Sequence changes in a nanobody designed against a SapC family protein

The target is a SapC family protein from Sphingomonadales.

Target sequence: MADQLVALNSHEHRSLRLRQRHSEAAHFTEIMPSEFAGAAASCPILLAKSPETGAFYVGAMFGFKPGENLLSDHRDGAAPTYRTLDQQREGFYVSEDEIAIDPTCPRFSEYEGELLFDMDGRPATPLRHIRRVLTQLVTGKHESETFTATLLRLKLIEPIDISLNFDDGEKLVLQGLYTVSLDTVNELEDSAVLDLFRKGYLQLIYTMVGSLKHVSALAHIRNHRLSRAA

Starting nanobody, numbered sequentially along the chain: QVQLVESGGGLVQPGGSLRLSCVASGFTISRYDMNWFRQAPGKEREFVAGVSSVDGETYYADSVKGRFTVSRDDAKNTVYLQMNSLKPEDTGVYYCKRTLGVGQVDLWGQGTQVTVSS

This is the structural model for those sequences.
Amino acid sequence: MADQLVALNSHEHRSLRLRQRHSEAAHFTEIMPSEFAGAAASCPILLAKSPETGAFYVGAMFGFKPGENLLSDHRDGAAPTYRTLDQQREGFYVSEDEIAIDPTCPRFSEYEGELLFDMDGRPATPLRHIRRVLTQLVTGKHESETFTATLLRLKLIEPIDISLNFDDGEKLVLQGLYTVSLDTVNELEDSAVLDLFRKGYLQLIYTMVGSLKHVSALAHIRNHRLSRAA
Amino acid sequence: QVQLVESGGGLVQPGGSLRLSCVASGFTISRYDMNWFRQAPGKEREFVAGVSSVDGETYYADSVKGRFTVSRDDAKNTVYLQMNSLKPEDTGVYYCKRTLGVGQVDLWGQGTQVTVSS
Repeated sequence: MADQLVALNSHEHRSLRLRQRHSEAAHFTEIMPSEFAGAAASCPILLAKSPETGAFYVGAMFGFKPGENLLSDHRDGAAPTYRTLDQQREGFYVSEDEIAIDPTCPRFSEYEGELLFDMDGRPATPLRHIRRVLTQLVTGKHESETFTATLLRLKLIEPIDISLNFDDGEKLVLQGLYTVSLDTVNELEDSAVLDLFRKGYLQLIYTMVGSLKHVSALAHIRNHRLSRAA
Repeated sequence: QVQLVESGGGLVQPGGSLRLSCVASGFTISRYDMNWFRQAPGKEREFVAGVSSVDGETYYADSVKGRFTVSRDDAKNTVYLQMNSLKPEDTGVYYCKRTLGVGQVDLWGQGTQVTVSS
């Protein structure tokens, strides 16, 4: 694996700017617990297993297939699409409390956008924002692992198969996705329920389950795009 | 200077056992998920086993379940992989990895060779 990352440095990068452009989120993007409320406004929130390790993680669905994002188009007068922390940090990485960058990322420019450093070599507004985002990702990953470990220990995770039929005759079956069983939550002993409540995990659970109604909203958007293309 | 150093590899006959060690320096493993990967000649690296920092939960690739056991000893800053009932398909270089999240740079060890020869 070639390492293209370079340490961010106020001397070497004093002229480096950040454009106000972002890649679209992938069709299923990992989110941290702090993101659930924002993402749930427009996205289904589901669990999946890491293809690398098989560990559970939580993601927001933006589309049904790799390369598809059904929520990046504002032509329908919808509210702005939720931007994930992963999307916001694009091009920036943290290693051992230092920031590294991928210098090939198209967000970087010496001519366009806001400077990363001010005249004194201190972080400017865009870099301060990136620092907050990276901190939230680091902290959020631990919180996410604690949340999913709790769900697994209490046997609350259940598979969900999503079958969709579209106006062009295409049939999609989404597999490898999971949600929380509210029936199983309702059967927990009182002490386990209280523990979930005190940790704030019931709020996360209900946010995830309630967000599943957005699957049909995404399907509707996709059919609308198919009818326009015809 | 942050690093992971694997040891304990070697040549073993099918059905044999090996215990790999991964010693961390420059950081404390107690706060991190630690994983083992392996790479056979001409193939991509694949996940073998991992142990979570949260509650010590362990995860295994299907090909090694029941044969391999991962563990951690936070006092020695070391992760272990006990490999039993070894098969020729277990041959490869075994890597220790400190796994982090989105936007975080992973740390890899240099690897230790395991050869299972019939």

All structures and binding effects are predictions from modelled interfaces, not measurements.

1. The first mutant combines binder changes D33N in CDR1 with S52Q and D55E in CDR2. D33 lies near the like-charged target E145, S52 has no stable contact, and D55 grazes target A149 and R153. Predicted binding is greatly improved, and all three changes are kept. N33 hydrogen-bonds to E145, Q52 brushes target A55 and E145, and E55 makes no lasting contact. Replacing repulsion with a hydrogen bond probably helps, although no change is tested alone.

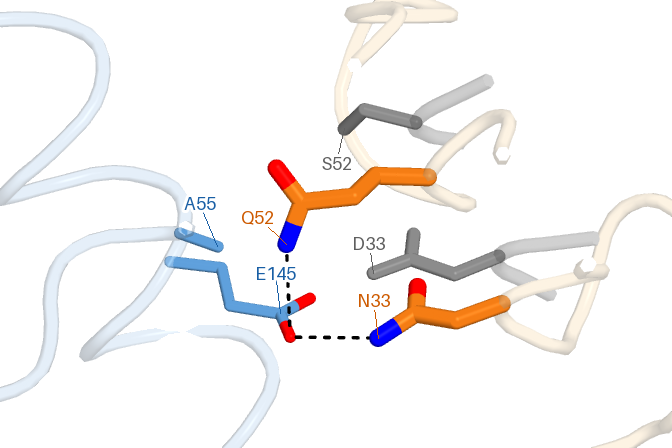
D33N and S52Q near target A55 and E145, with old side chains gray, new ones orange and target residues blue. Throughout, dashed lines are the polar contacts of just the one model drawn; only those that persist from model to model count as bonds in the text.

2. V54Y replaces a CDR2 valine resting against the helical target residues H142, E145 and T146. The complex is predicted to form far less readily, so valine stays. Y54 still meets H142 and T146 but loses E145, suggesting that the ring fits this surface poorly.

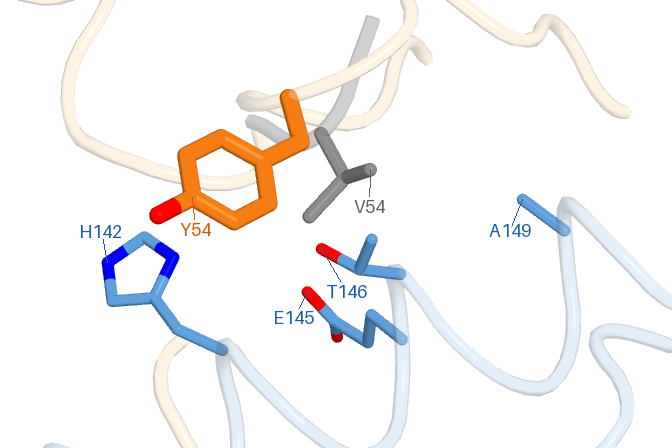
V54Y beside target H142, E145, T146 and A149.

3. This mutant carries S53F, V54I and K97M. In CDR2, S53 grazes target H142 and V54 contacts H142, E145 and T146; in CDR3, K97 forms a salt bridge with target E52. The mutant is expected to bind much less tightly and is dropped. The model cannot place it reliably, so its contacts are unknown. Crowding at the helix and removal of the salt bridge are both plausible causes.

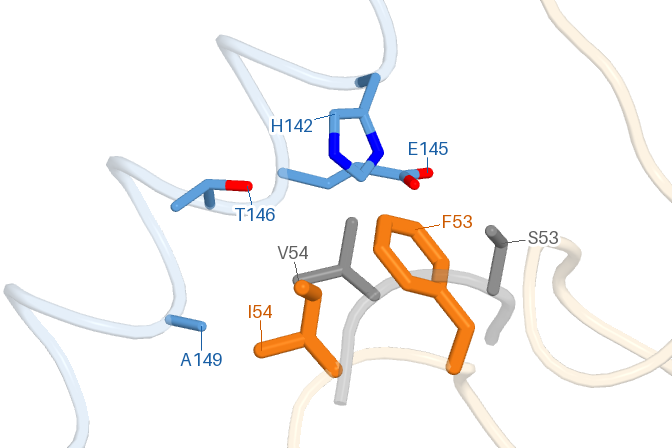
V54I and S53F beside target H142, E145, T146 and A149.

4. E57I changes a CDR2 glutamate with no stable target contact. Predicted binding improves over the best design so far, and the change is kept. I57 rests against target A149, while binder Q104 loses contact with target V94. A nonpolar side chain probably suits the alanine methyl group better than a carboxylate does.

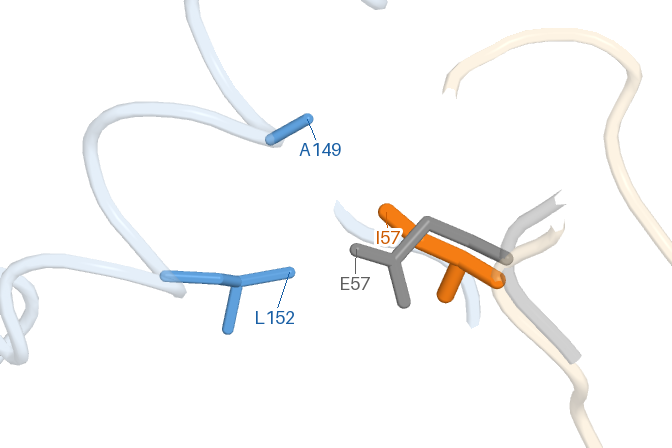
E57I beside target A149 and L152.

5. Q104R places a positive charge in CDR3, where glutamine contacts target V138. Predicted binding after this change is reduced, and glutamine stays. R104 also contacts V138, so the contacts do not explain the loss. A long, charged side chain may be unwelcome near target K141.

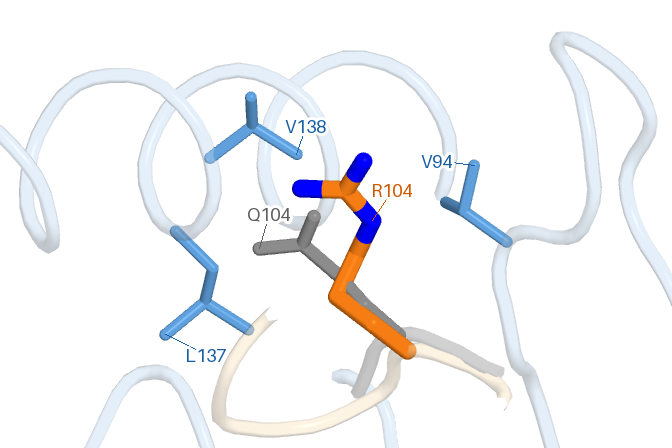
Q104R beside target V94, L137 and V138.

6. Q104E gives the same position, against target V138, a negative charge. The complex is predicted to form about as readily, and the change is not adopted. E104 contacts target V94 as well as V138. Glutamate is shaped much like glutamine, which may explain why it is tolerated.

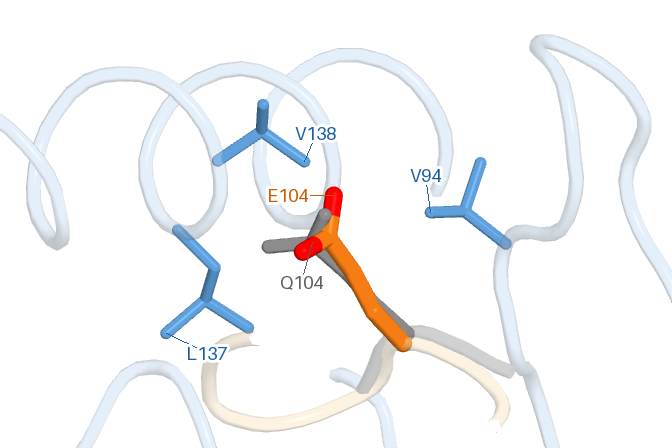
Q104E beside target V94, L137 and V138.

7. R98Q, G103Y and V105W alter CDR3 together. R98 forms a salt bridge with target E96, G103 and V105 make backbone hydrogen bonds with target V94, and V105 also contacts target S95. The mutant is expected to bind much less tightly and is dropped. The backbone bonds survive. Y103 meets target R89, L137 and V138 and hydrogen-bonds to the L137 backbone, while W105 adds target L5 and A100. However, Q98 only grazes S95, and binder V102 leaves target D86 and L137. The lost salt bridge and disturbed packing may outweigh the added contacts.

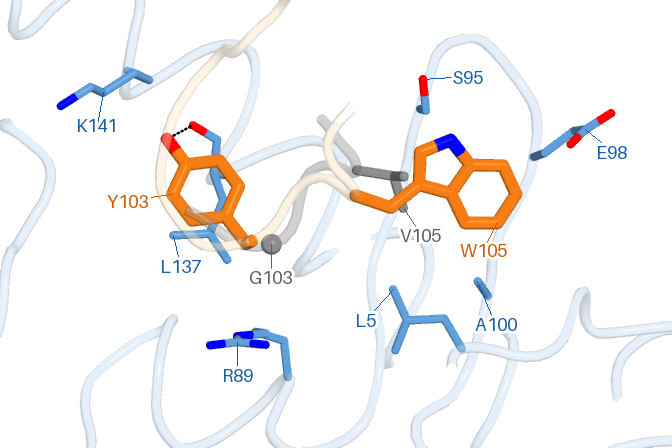
V105W and G103Y among target L5, R89, S95, A100 and L137.

8. This mutant combines N33K, V54D and G101I. N33 hydrogen-bonds to target E145, V54 lies against that same glutamate, and G101 in CDR3 brushes target K141. Predicted binding deteriorates sharply relative to the best design so far, and none is kept. No dependable binding geometry emerges. D54 might repel E145, or the larger residues at 33 and 101 might not fit, but these effects cannot be separated.

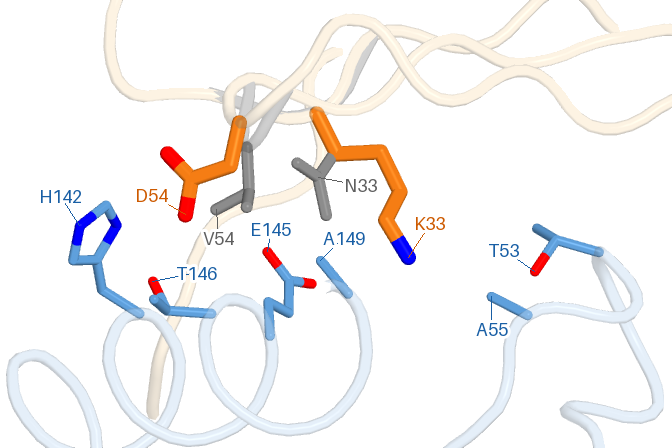
V54D and N33K, laid onto the earlier design's pose, near target T53, A55, H142 and E145.

9. E55T shortens a CDR2 residue that, in the best design so far, forms a salt bridge with target R153. Predicted binding after the change is improved, and threonine is kept. T55 lies against target E145 and A149. Binder S53 gains a hydrogen bond to E145, binder Q52 settles against it, and binder R31 gains a backbone hydrogen bond to target H142. Binder V54 loses E145, and binder V102 loses target D86. The shorter, neutral side chain seems to seat the loops better on the helix, more than repaying the salt bridge.

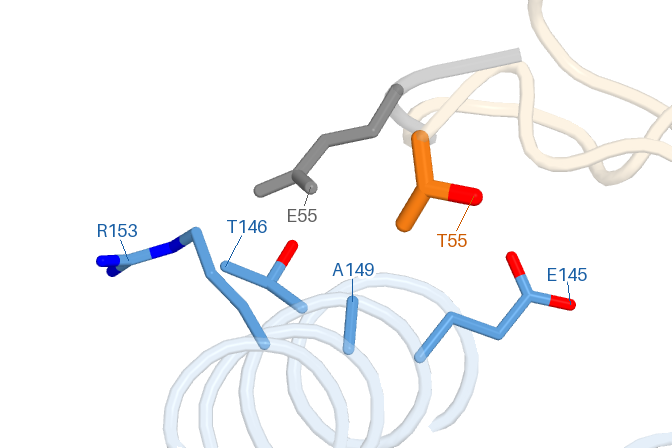
E55T beside target E145, T146, A149 and R153.

10. V105F enlarges the CDR3 valine that pairs with the backbone of target V94 and touches target S95. The complex is predicted to form less readily, so valine stays. F105 keeps both interactions and adds packing with target L5, Y93, V94 and A100. Binder F27 and Y32 replace binder V2 at target E96, while binder V102 and Q104 lose target L137 and V94, respectively. The ring apparently fits at its neighbours' expense.

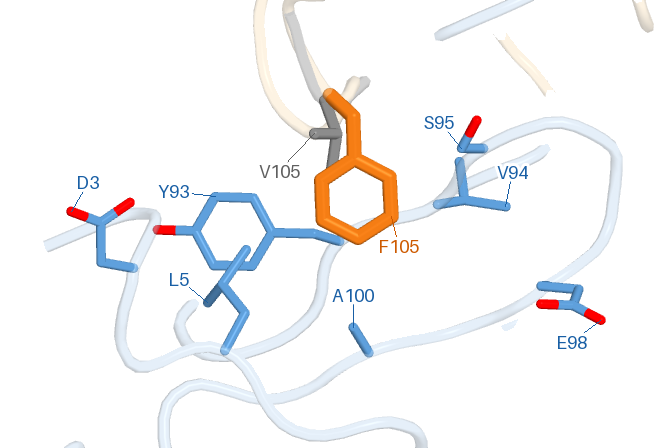
V105F among target L5, Y93, V94, S95 and A100.

11. This mutant carries Q52Y in CDR2 with V102I and Q104F in CDR3. Q52 contacts target E145, V102 target L137 and K141, and Q104 target V94 and V138. It is expected to bind less tightly and is dropped. Y52 and F104 keep the same partners, while I102 trades K141 for target E30 and D86. Binder R31 loses its backbone hydrogen bond to target H142, binder S53 its bond to E145, and binder F47 its contact with target E52. The combined bulk may pull these pairs apart.

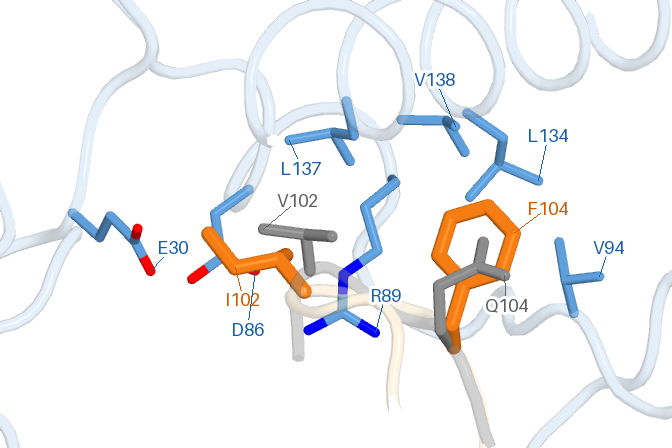
V102I and Q104F among target E30, D86, V94, L137 and V138.

12. N35Q in CDR1 accompanies G103W and Q104M. N35 grazes target E52 and T53, G103 pairs with the backbone of target V94, and Q104 contacts target V94 and V138. Predicted binding holds roughly steady, and the best design so far is retained. W103 keeps the backbone bond and reaches target R89, L137, V138 and K141, while Q35 grazes only T53 and M104 keeps only V94. Among other shifts, binder K97 loses its salt bridge to E52, so gains and losses may cancel.

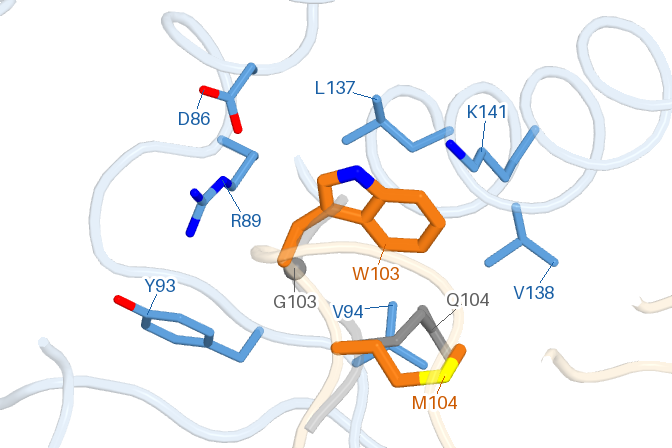
G103W and Q104M among target R89, V94, L137, V138 and K141.

13. V54L adds one carbon to the CDR2 valine, which now rests against target H142. Predicted binding after this change is greatly reduced, and valine stays. L54 contacts target E145 instead, binder Q52 and S53 lose their interactions with E145, and binder R31 loses its backbone bond to H142. Even a modest increase in length appears to unsettle this network.

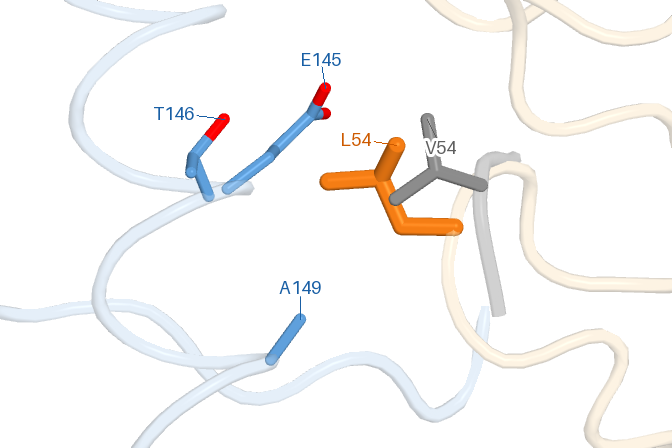
V54L near target E145, T146 and A149, with the old binder laid onto the new pose.

14. This mutant combines N33S, N35A and V54F. N33 hydrogen-bonds to target E145, N35 brushes target E52 and T53, and V54 contacts target H142. The complex is predicted to form far less readily, and the mutant is dropped. S33 and F54 keep those partners, and A35 has no stable contact. Binder L100 loses target K141, while binder V102 gains target E30 and D86. These shifts hardly explain so large a loss, although it agrees with the other enlargements at position 54.

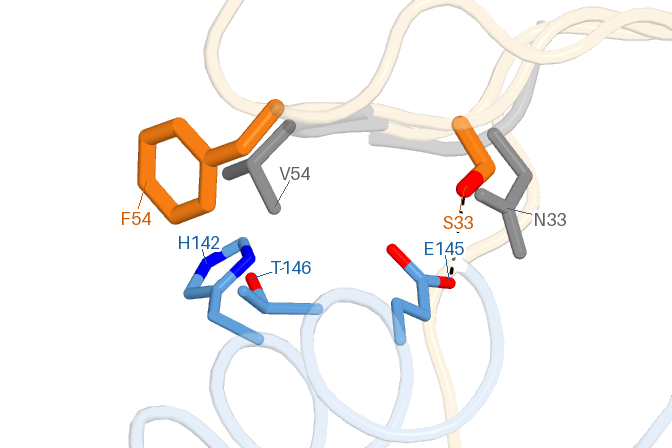
V54F and N33S beside target H142, E145 and T146.

The best design overall is mutant 9, which differs from the start by D33N, S52Q, D55T and E57I. It is predicted to bind far better than the starting nanobody, and its interface is modelled with confidence.

Final sequence: QVQLVESGGGLVQPGGSLRLSCVASGFTISRYNMNWFRQAPGKEREFVAGVQSVTGITYYADSVKGRFTVSRDDAKNTVYLQMNSLKPEDTGVYYCKRTLGVGQVDLWGQGTQVTVSS

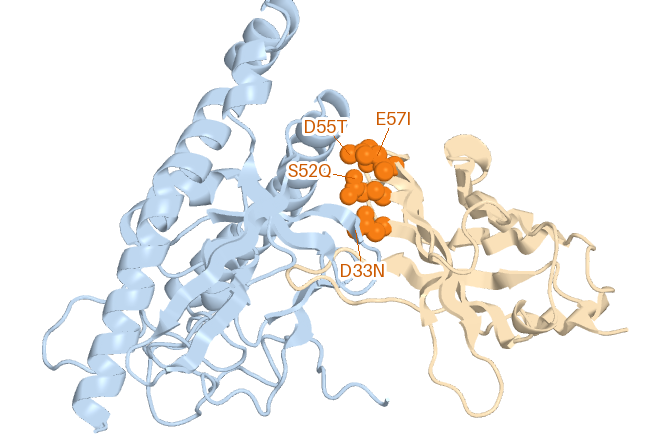
The final complex, with the target pale blue, the binder pale orange and the changed side chains as orange spheres.

Against the target helix bearing H142, E145 and A149, the predictions favor neutral binder side chains: polar N33, Q52 and S53 around E145, compact V54 and T55, and nonpolar I57 against A149. In CDR3, the favored design pairs the backbones of G103 and V105 with target V94, and lays L100, V102 and Q104 across target L137, V138 and K141. It also retains positive K97 and R98 opposite target E52 and E96, with framework F37 and F47 against E52. The predictions disfavor arginine at 104, an aromatic ring at 105 and, most consistently, anything larger than valine at 54. Added bulk that gains contacts while displacing existing ones brings no predicted benefit.